The target was an ANTAR domain-containing protein from Actinomycetota.

Target sequence: MTINPQHDVRPCRSDGPPVDVTTWRRCRLLEAGFATGLAARLAADHRVDIHALLQLVDRGCPPALAARILAPAGSAS

Starting nanobody (VHH), numbered sequentially along the chain: EVQLLESGGGEVQPGGSLRLSCAASGFTISDYYTSWYRQAPGKQREWVSTILTDGDGDYAESVKGRFTISRDNAKNTLYLQMSSLRAEDTAVYYCAKLEIIRYPTHKPLFIFYWGQGTLVTVKP

The two are predicted to dock like this:
Amino acid sequence: MTINPQHDVRPCRSDGPPVDVTTWRRCRLLEAGFATGLAARLAADHRVDIHALLQLVDRGCPPALAARILAPAGSAS
Amino acid sequence: EVQLLESGGGEVQPGGSLRLSCAASGFTISDYYTSWYRQAPGKQREWVSTILTDGDGDYAESVKGRFTISRDNAKNTLYLQMSSLRAEDTAVYYCAKLEIIRYPTHKPLFIFYWGQGTLVTVKP
Repeated sequence: MTINPQHDVRPCRSDGPPVDVTTWRRCRLLEAGFATGLAARLAADHRVDIHALLQLVDRGCPPALAARILAPAGSAS
Repeated sequence: EVQLLESGGGEVQPGGSLRLSCAASGFTISDYYTSWYRQAPGKQREWVSTILTDGDGDYAESVKGRFTISRDNAKNTLYLQMSSLRAEDTAVYYCAKLEIIRYPTHKPLFIFYWGQGTLVTVKP
């Protein structure tokens, strides 16, 4: 079964079994305030450095803008 | 050398309009992401709007449809047209430039340059 990033709805768990890397990335982005669809797209795109996104958001840049600055155009909403 | 000078703030009635200006010097405004932020008393500074290098604007949900960001490249000036103003829009408004210095190791440096701010007061 191929996971579609737009429809990845697996829950974010703090104490559950180990999650895959993409799910971990999506959860970190959701916690930082990224919208659900955007977080899924960014997490699935291996070209995206989520740590850079989170740094920029921490400096006061909104999540959607950080994605437009740092992510490839197809992955930014 | 980078300077951002906001103007155009003042008192306005609910439903009114104001246009803020940010005169930039020391850089070409169309080459960088430039933004408006605001800070109400006792609150954290919040993002309002950004104009991208291609001229496309992006907006906080709370201001979409009411605020318009634009720039005049000949005057090197950023604008924020505010309309349908509400009491919750009362804040000091800041113009900002974002500079990104990319490192070979994927650790970019983000530098924000800020203006001094201009006060907008929407009377109840």

Every structure and binding outcome described here was predicted by computation, and none was measured in an assay.

## Design 1: Y33F + F110N

Y33F removed a hydroxyl from the binder's CDR1, and F110N replaced an aromatic ring in CDR3 with a small amide. The starting nanobody had no reliable pose on the target, so neither original residue had assignable contacts. Predicted affinity fell, and the start remained the parent, meaning the best design so far. The variant's placement was also uncertain, and the effects of the two mutations could not be separated.

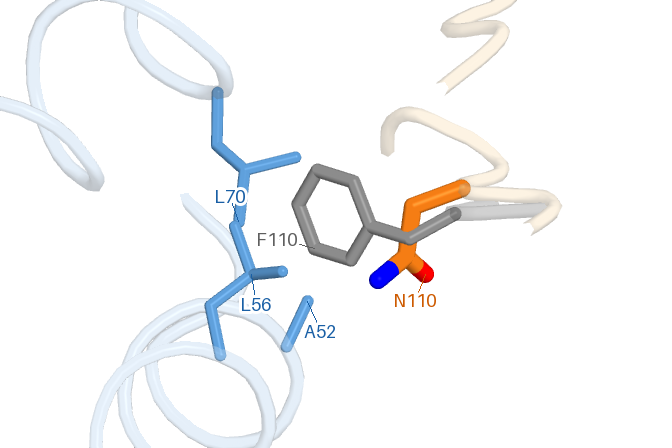
F110N near target A52, L56 and L70, with the old binder laid onto the new pose (old side chain gray, new one orange, target residues blue). Only one of the repeated predictions is pictured each time, with dashes for its possible hydrogen bonds; the text counts only contacts that most of the models share.

## Design 2: Y33W

Binder Y33, still without known partners, was enlarged to tryptophan. This lowered predicted affinity, and the mutation was dropped. Extra bulk may have been unwelcome here, but there was no dependable pose to support that explanation.

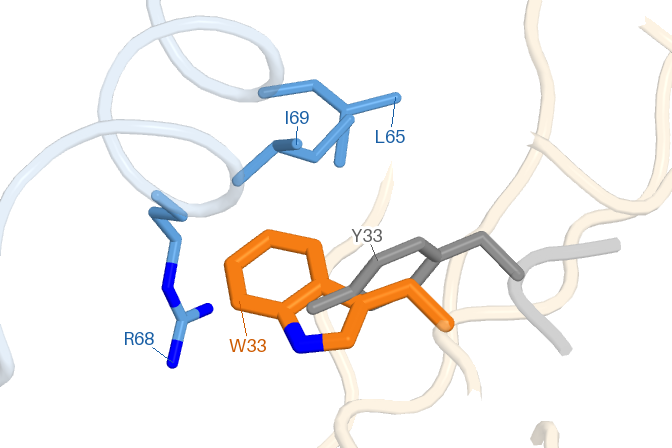
Y33W shown with target L65, R68 and I69.

## Design 3: L52Y + R102H

L52Y put an aromatic ring into CDR2, while R102H replaced a positive CDR3 side chain with a shorter, mostly neutral one. What either old residue touched was unresolved. The pair brought a fall in predicted affinity, so the parent stayed. The complex remained too uncertain for contacts to explain the loss.

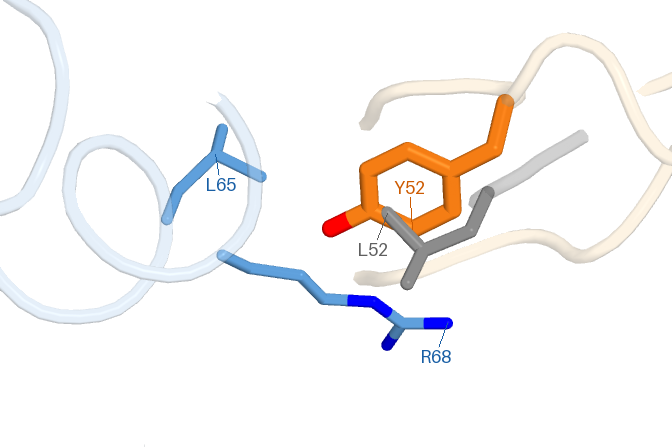
L52Y shown with target L65 and R68.

## Design 4: D31S

In CDR1, the acidic D31, which had no established contacts, became a small neutral serine. Predicted affinity held about level, and the mutation was not kept. The binder still lacked a settled position, suggesting that this charge was not the main obstacle.

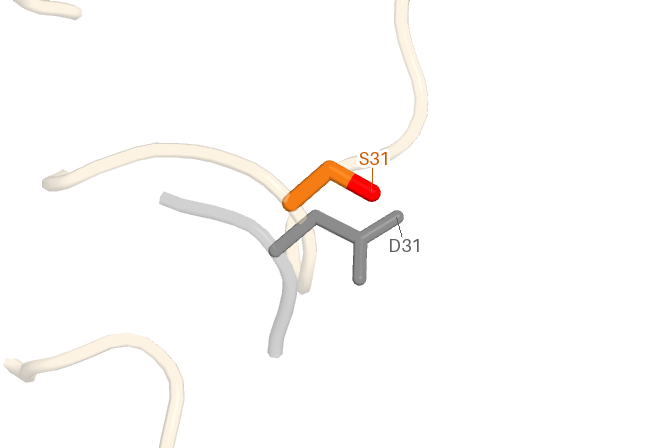
D31S, with no target residue near enough to be drawn.

## Design 5: D58W

Another aspartate with unknown partners, D58 in CDR2, was changed to tryptophan. Predicted affinity rose, and this design became the parent.

The binder could now be placed with confidence, with W58 lying against target A64, L65 and R68. These helical residues offer a methyl group, a branched hydrocarbon and the long stem of an arginine. A broad indole ring probably covered that surface better than a short carboxylate, which is costly to take out of water.

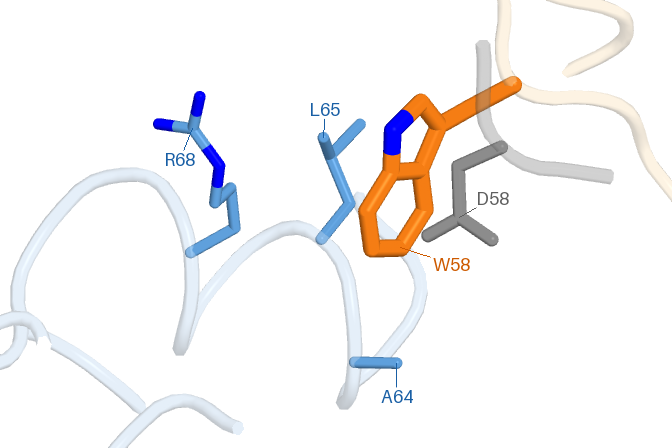
D58W shown with target A64, L65 and R68.

## Design 6: Y33L + F112D

Binder Y33, which rested on target I69, became leucine. F112 in CDR3, which lay against target L56 and R59, became aspartate. There was no appreciable change in predicted affinity, and the parent was retained.

L33 still touched I69, while D112 gave up the ring's packing for a salt bridge with R59. Binder D56 also paired with target R68, and binder F110 reached R59. Gains and losses may have cancelled, either at position 112 or between the two mutations.

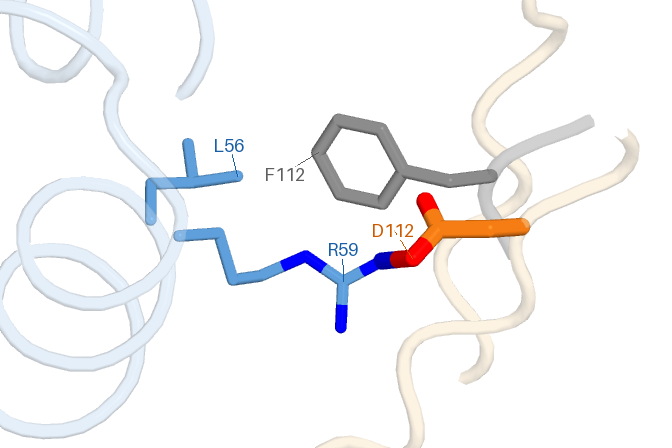
F112D shown with target L56 and R59.

## Design 7: Y33T

The binder tyrosine beside target I69 was cut down to threonine. Predicted affinity stayed much the same, so the parent did too.

T33 maintained the I69 contact. Elsewhere, binder L52 met target L65, and binder D56 formed a salt bridge with target R68. Since a small branched residue served about as well as tyrosine, the aromatic ring appeared dispensable.

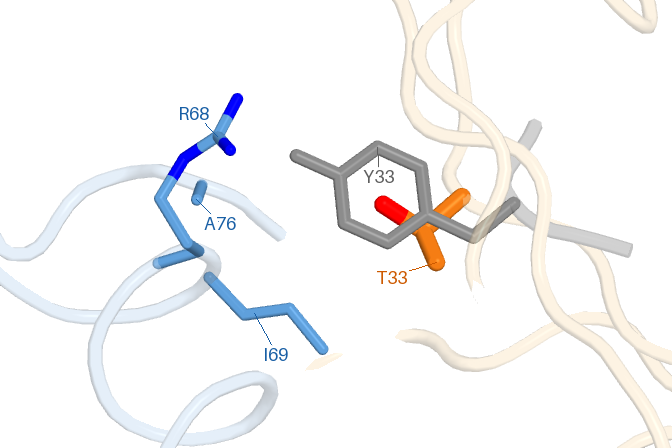
Y33T shown with target R68, I69 and A76.

## Design 8: P108V + F112W

Both mutations lay in CDR3, where P108 touched target A52 and F112 touched target L56 and R59. Predicted affinity rose sharply, and both were carried forward with D58W.

V108 made a backbone hydrogen bond to target D49 and nestled against D49, A52 and L70. Unlike proline, valine has a backbone NH to donate and leaves the loop freer to adjust, which may explain the new bond. W112 kept the partners of F112, presumably covering them more fully.

Further away, binder framework residue W47 met target G60, binder D56 formed a salt bridge with target R68, and binder R102 hydrogen-bonded to the backbone of target L70. The interface seemed to seat better as a whole, though neither mutation could be credited alone.

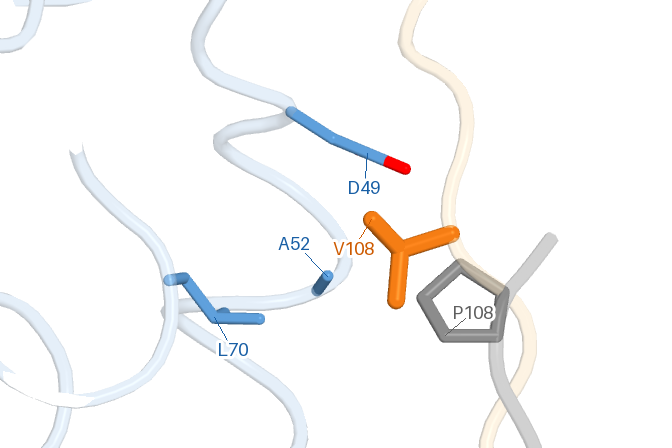
P108V shown with target D49, A52 and L70.

## Design 9: L52Y

L52Y was now made by itself, in a parent whose L52 leaned on target R68. The result was a fall in predicted affinity, and leucine stayed. Y52 also touched R68, so the contacts did not account for the difference. A rigid ring may simply have fitted the space less well.

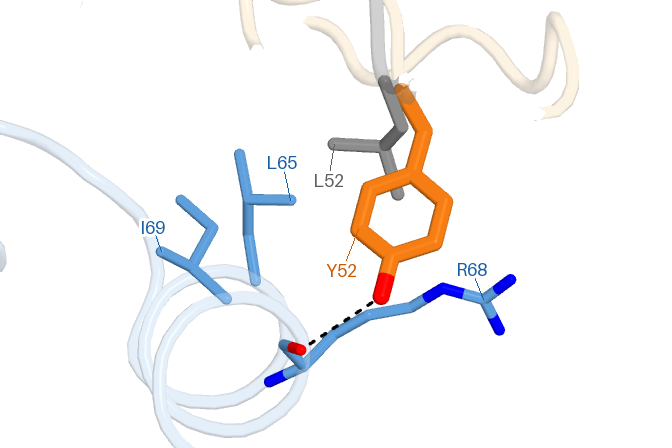
L52Y shown with target L65, R68 and I69.

## Design 10: W58M + I100W

Methionine replaced binder W58, which covered target A64, L65 and R68. Tryptophan replaced I100 in CDR3, which only grazed target I69 and L70. Predicted affinity fell steeply, and the pair was discarded.

M58 reached A64 and L65 but not R68. W100 settled against I69, and binder Y33 picked up L65. However, the salt bridge from binder D54 to R68 disappeared, as did the packing of binder V108 on target D49. Either losing the ring at 58 or adding one at 100 could have shifted the loops.

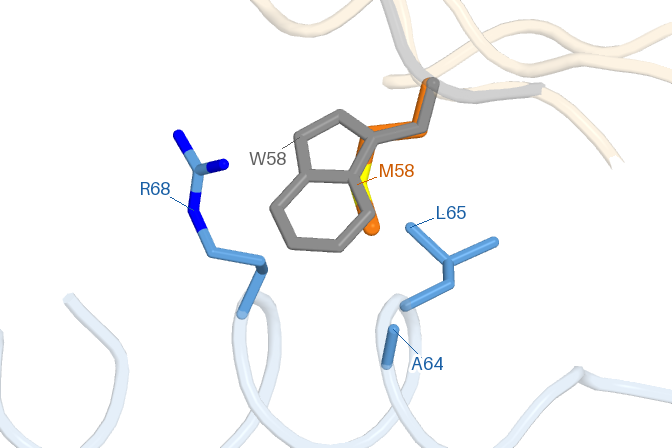
W58M near target A64, L65 and R68, with the old binder laid onto the new pose.

## Design 11: L52V

Binder L52, in contact with target R68, was shortened to valine. Predicted affinity fell, leaving the parent in place.

V52 still met R68 and binder W47 gained target C61, but binder W58 lost its contact with R68. Hydrophobicity alone was apparently not enough at 52. The length and shape of leucine may have helped to position the arginine among its neighbors.

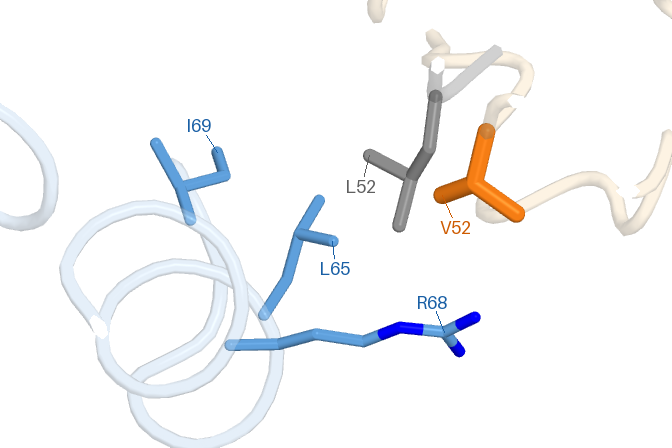
L52V shown with target L65, R68 and I69.

## Design 12: L52K

The same leucine next to target R68 was exchanged for lysine. A large fall in predicted affinity followed, and L52 was kept.

K52 placed a positive charge close to the positive R68, and the salt bridges from binder D54 and D56 to that arginine were lost. A new hydrogen bond from binder R102 to the backbone of target A71 did not compensate. Repulsion and the disrupted ion pairs probably explain why lysine cost more than tyrosine or valine.

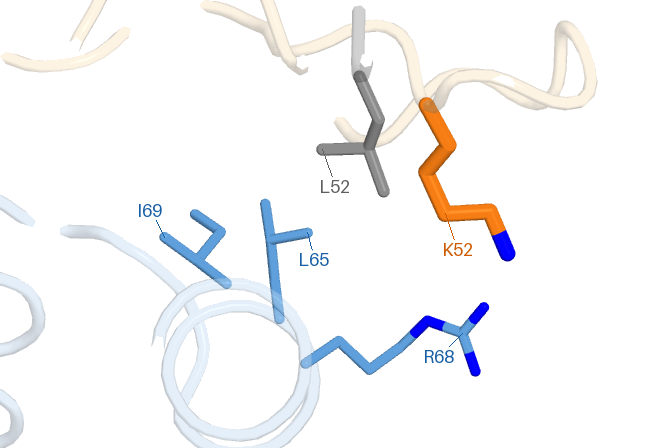
L52K shown with target L65, R68 and I69.

## Design 13: W112D

Binder W112, which lay across target L56 and R59, became aspartate. Predicted affinity fell far below that of the parent, which was retained.

D112 formed a salt bridge with R59, and binder F110 also touched that arginine. But position 112 no longer covered L56, and binder V108 came away from target L70. An ion pair was probably a poor substitute for broad packing. Aspartate had seemed tolerable in design 6, but there it replaced the smaller phenylalanine, came with Y33L, and sat in a loop that still held P108.

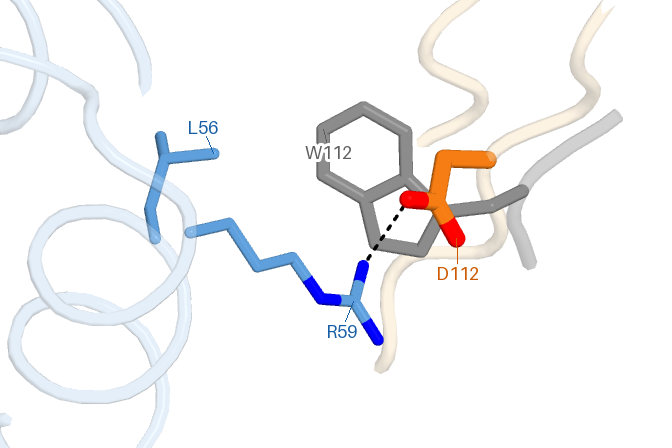
W112D shown with target L56 and R59.

## Design 14: Y33I

Isoleucine took the place of binder Y33, whose partner was target I69. With this change predicted affinity rose, and Y33I joined the parent.

I33 stayed against I69, while binder L52 gained contact with target L65. A compact, wholly nonpolar side chain plausibly matched I69 and let CDR2 settle closer. That would fit the loss with bulky tryptophan and the level result with the smaller, more polar threonine, although those had different parents. Leucine and phenylalanine had appeared only alongside other mutations.

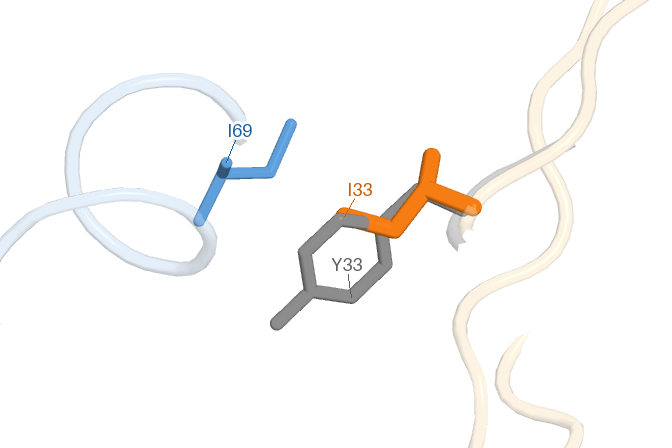
Y33I shown with target I69.

## Design 15: L98I

L98 in CDR3, which just brushed target L56, was swapped for its isomer isoleucine. Predicted affinity was essentially unchanged, and the swap was not adopted. I98 made no persistent contact with the target, so the original light touch had probably contributed little.

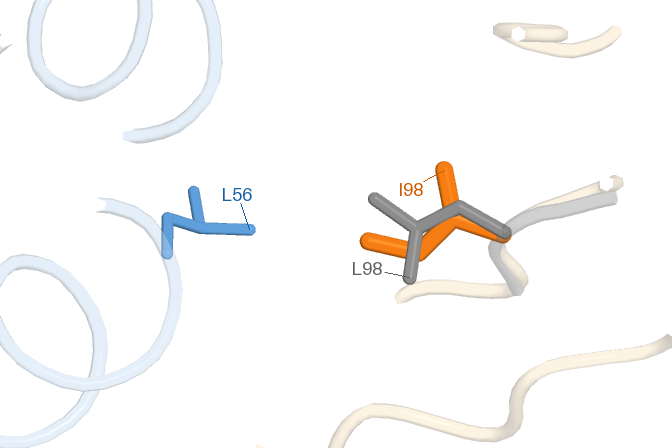
L98I shown with target L56.

## Design 16: L98V + F110L

Binder L98, at the edge of target L56, became valine. Binder F110, which sat among target A52, Q55, L56 and L70, became leucine. Together they left predicted affinity about where it was, and the parent stood.

V98 had no lasting contact, and L110 kept only A52 and L56. Binder V108 lost target L70, but binder I100 moved onto it, and binder Y37 reached target R59. Neighboring side chains seem to have made up for the smaller residues.

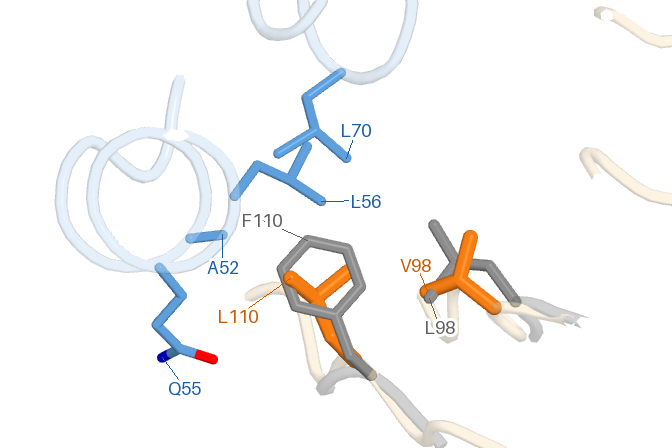
F110L and L98V shown with target A52, Q55, L56 and L70.

## Design 17: W58M

W58M was made alone, in a parent where the binder tryptophan touched target A64 and L65. Predicted affinity fell heavily, and W58 was retained.

M58 contacted A64, L65 and also R68, so its own partners did not explain the loss. Elsewhere, binder L52 parted from L65, and binder V108 no longer packed against target D49 or L70. The rigid indole may have supported the seating of the whole binder in a way flexible methionine could not. This also suggested that W58M contributed to the loss in design 10.

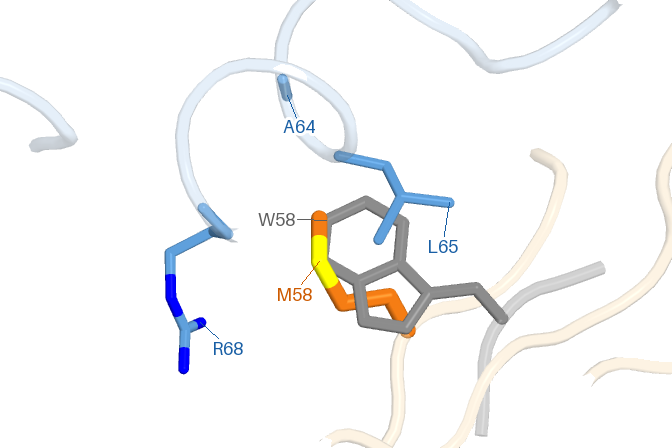
W58M shown with target A64, L65 and R68.

## The resulting binder

The best overall was design 14, carrying Y33I + D58W + P108V + F112W. Its predicted affinity was far above that of the start, and its interface was modelled with confidence.

Final sequence: EVQLLESGGGEVQPGGSLRLSCAASGFTISDYITSWYRQAPGKQREWVSTILTDGDGWYAESVKGRFTISRDNAKNTLYLQMSSLRAEDTAVYYCAKLEIIRYPTHKVLFIWYWGQGTLVTVKP

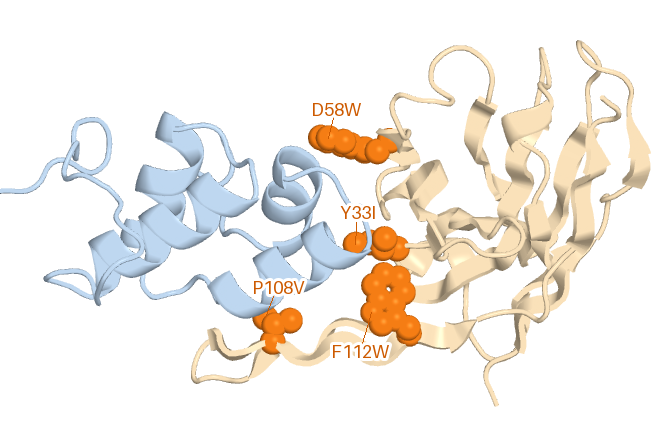
The whole final complex, with the target pale blue, the binder pale orange and the side chains that differ from the start as orange spheres.

## What this target wants from a binder

The predictions favored broad nonpolar packing against the target's helices. Tryptophan was preferred at binder position 58, over target A64 and L65, and at 112, over target L56 and R59. Aliphatic residues suited the sites between them: isoleucine at 33 against target I69, and leucine at 52 against target L65 and R68. Binder W47 and T50 added cover around L65, with W47 extending over the target loop from G60 to P62.

In CDR3, the favored design had valine at 108, offering a small hydrophobic side chain and a backbone hydrogen bond to target D49. Binder F110 lay among target A52, Q55, L56 and L70, though leucine was tolerated there together with L98V. Binder H106 rested on target R47, binder R102 hydrogen-bonded to the backbone of target I69 and L70, and binder D54 supplied a negative partner for target R68.

The predictions weighed most strongly against a positive charge at binder position 52, methionine in place of W58, and aspartate in place of W112, even with its salt bridge. They also disfavored tyrosine or valine at 52 and tryptophan at 33, while the changes tried at 31 and 98 made little difference.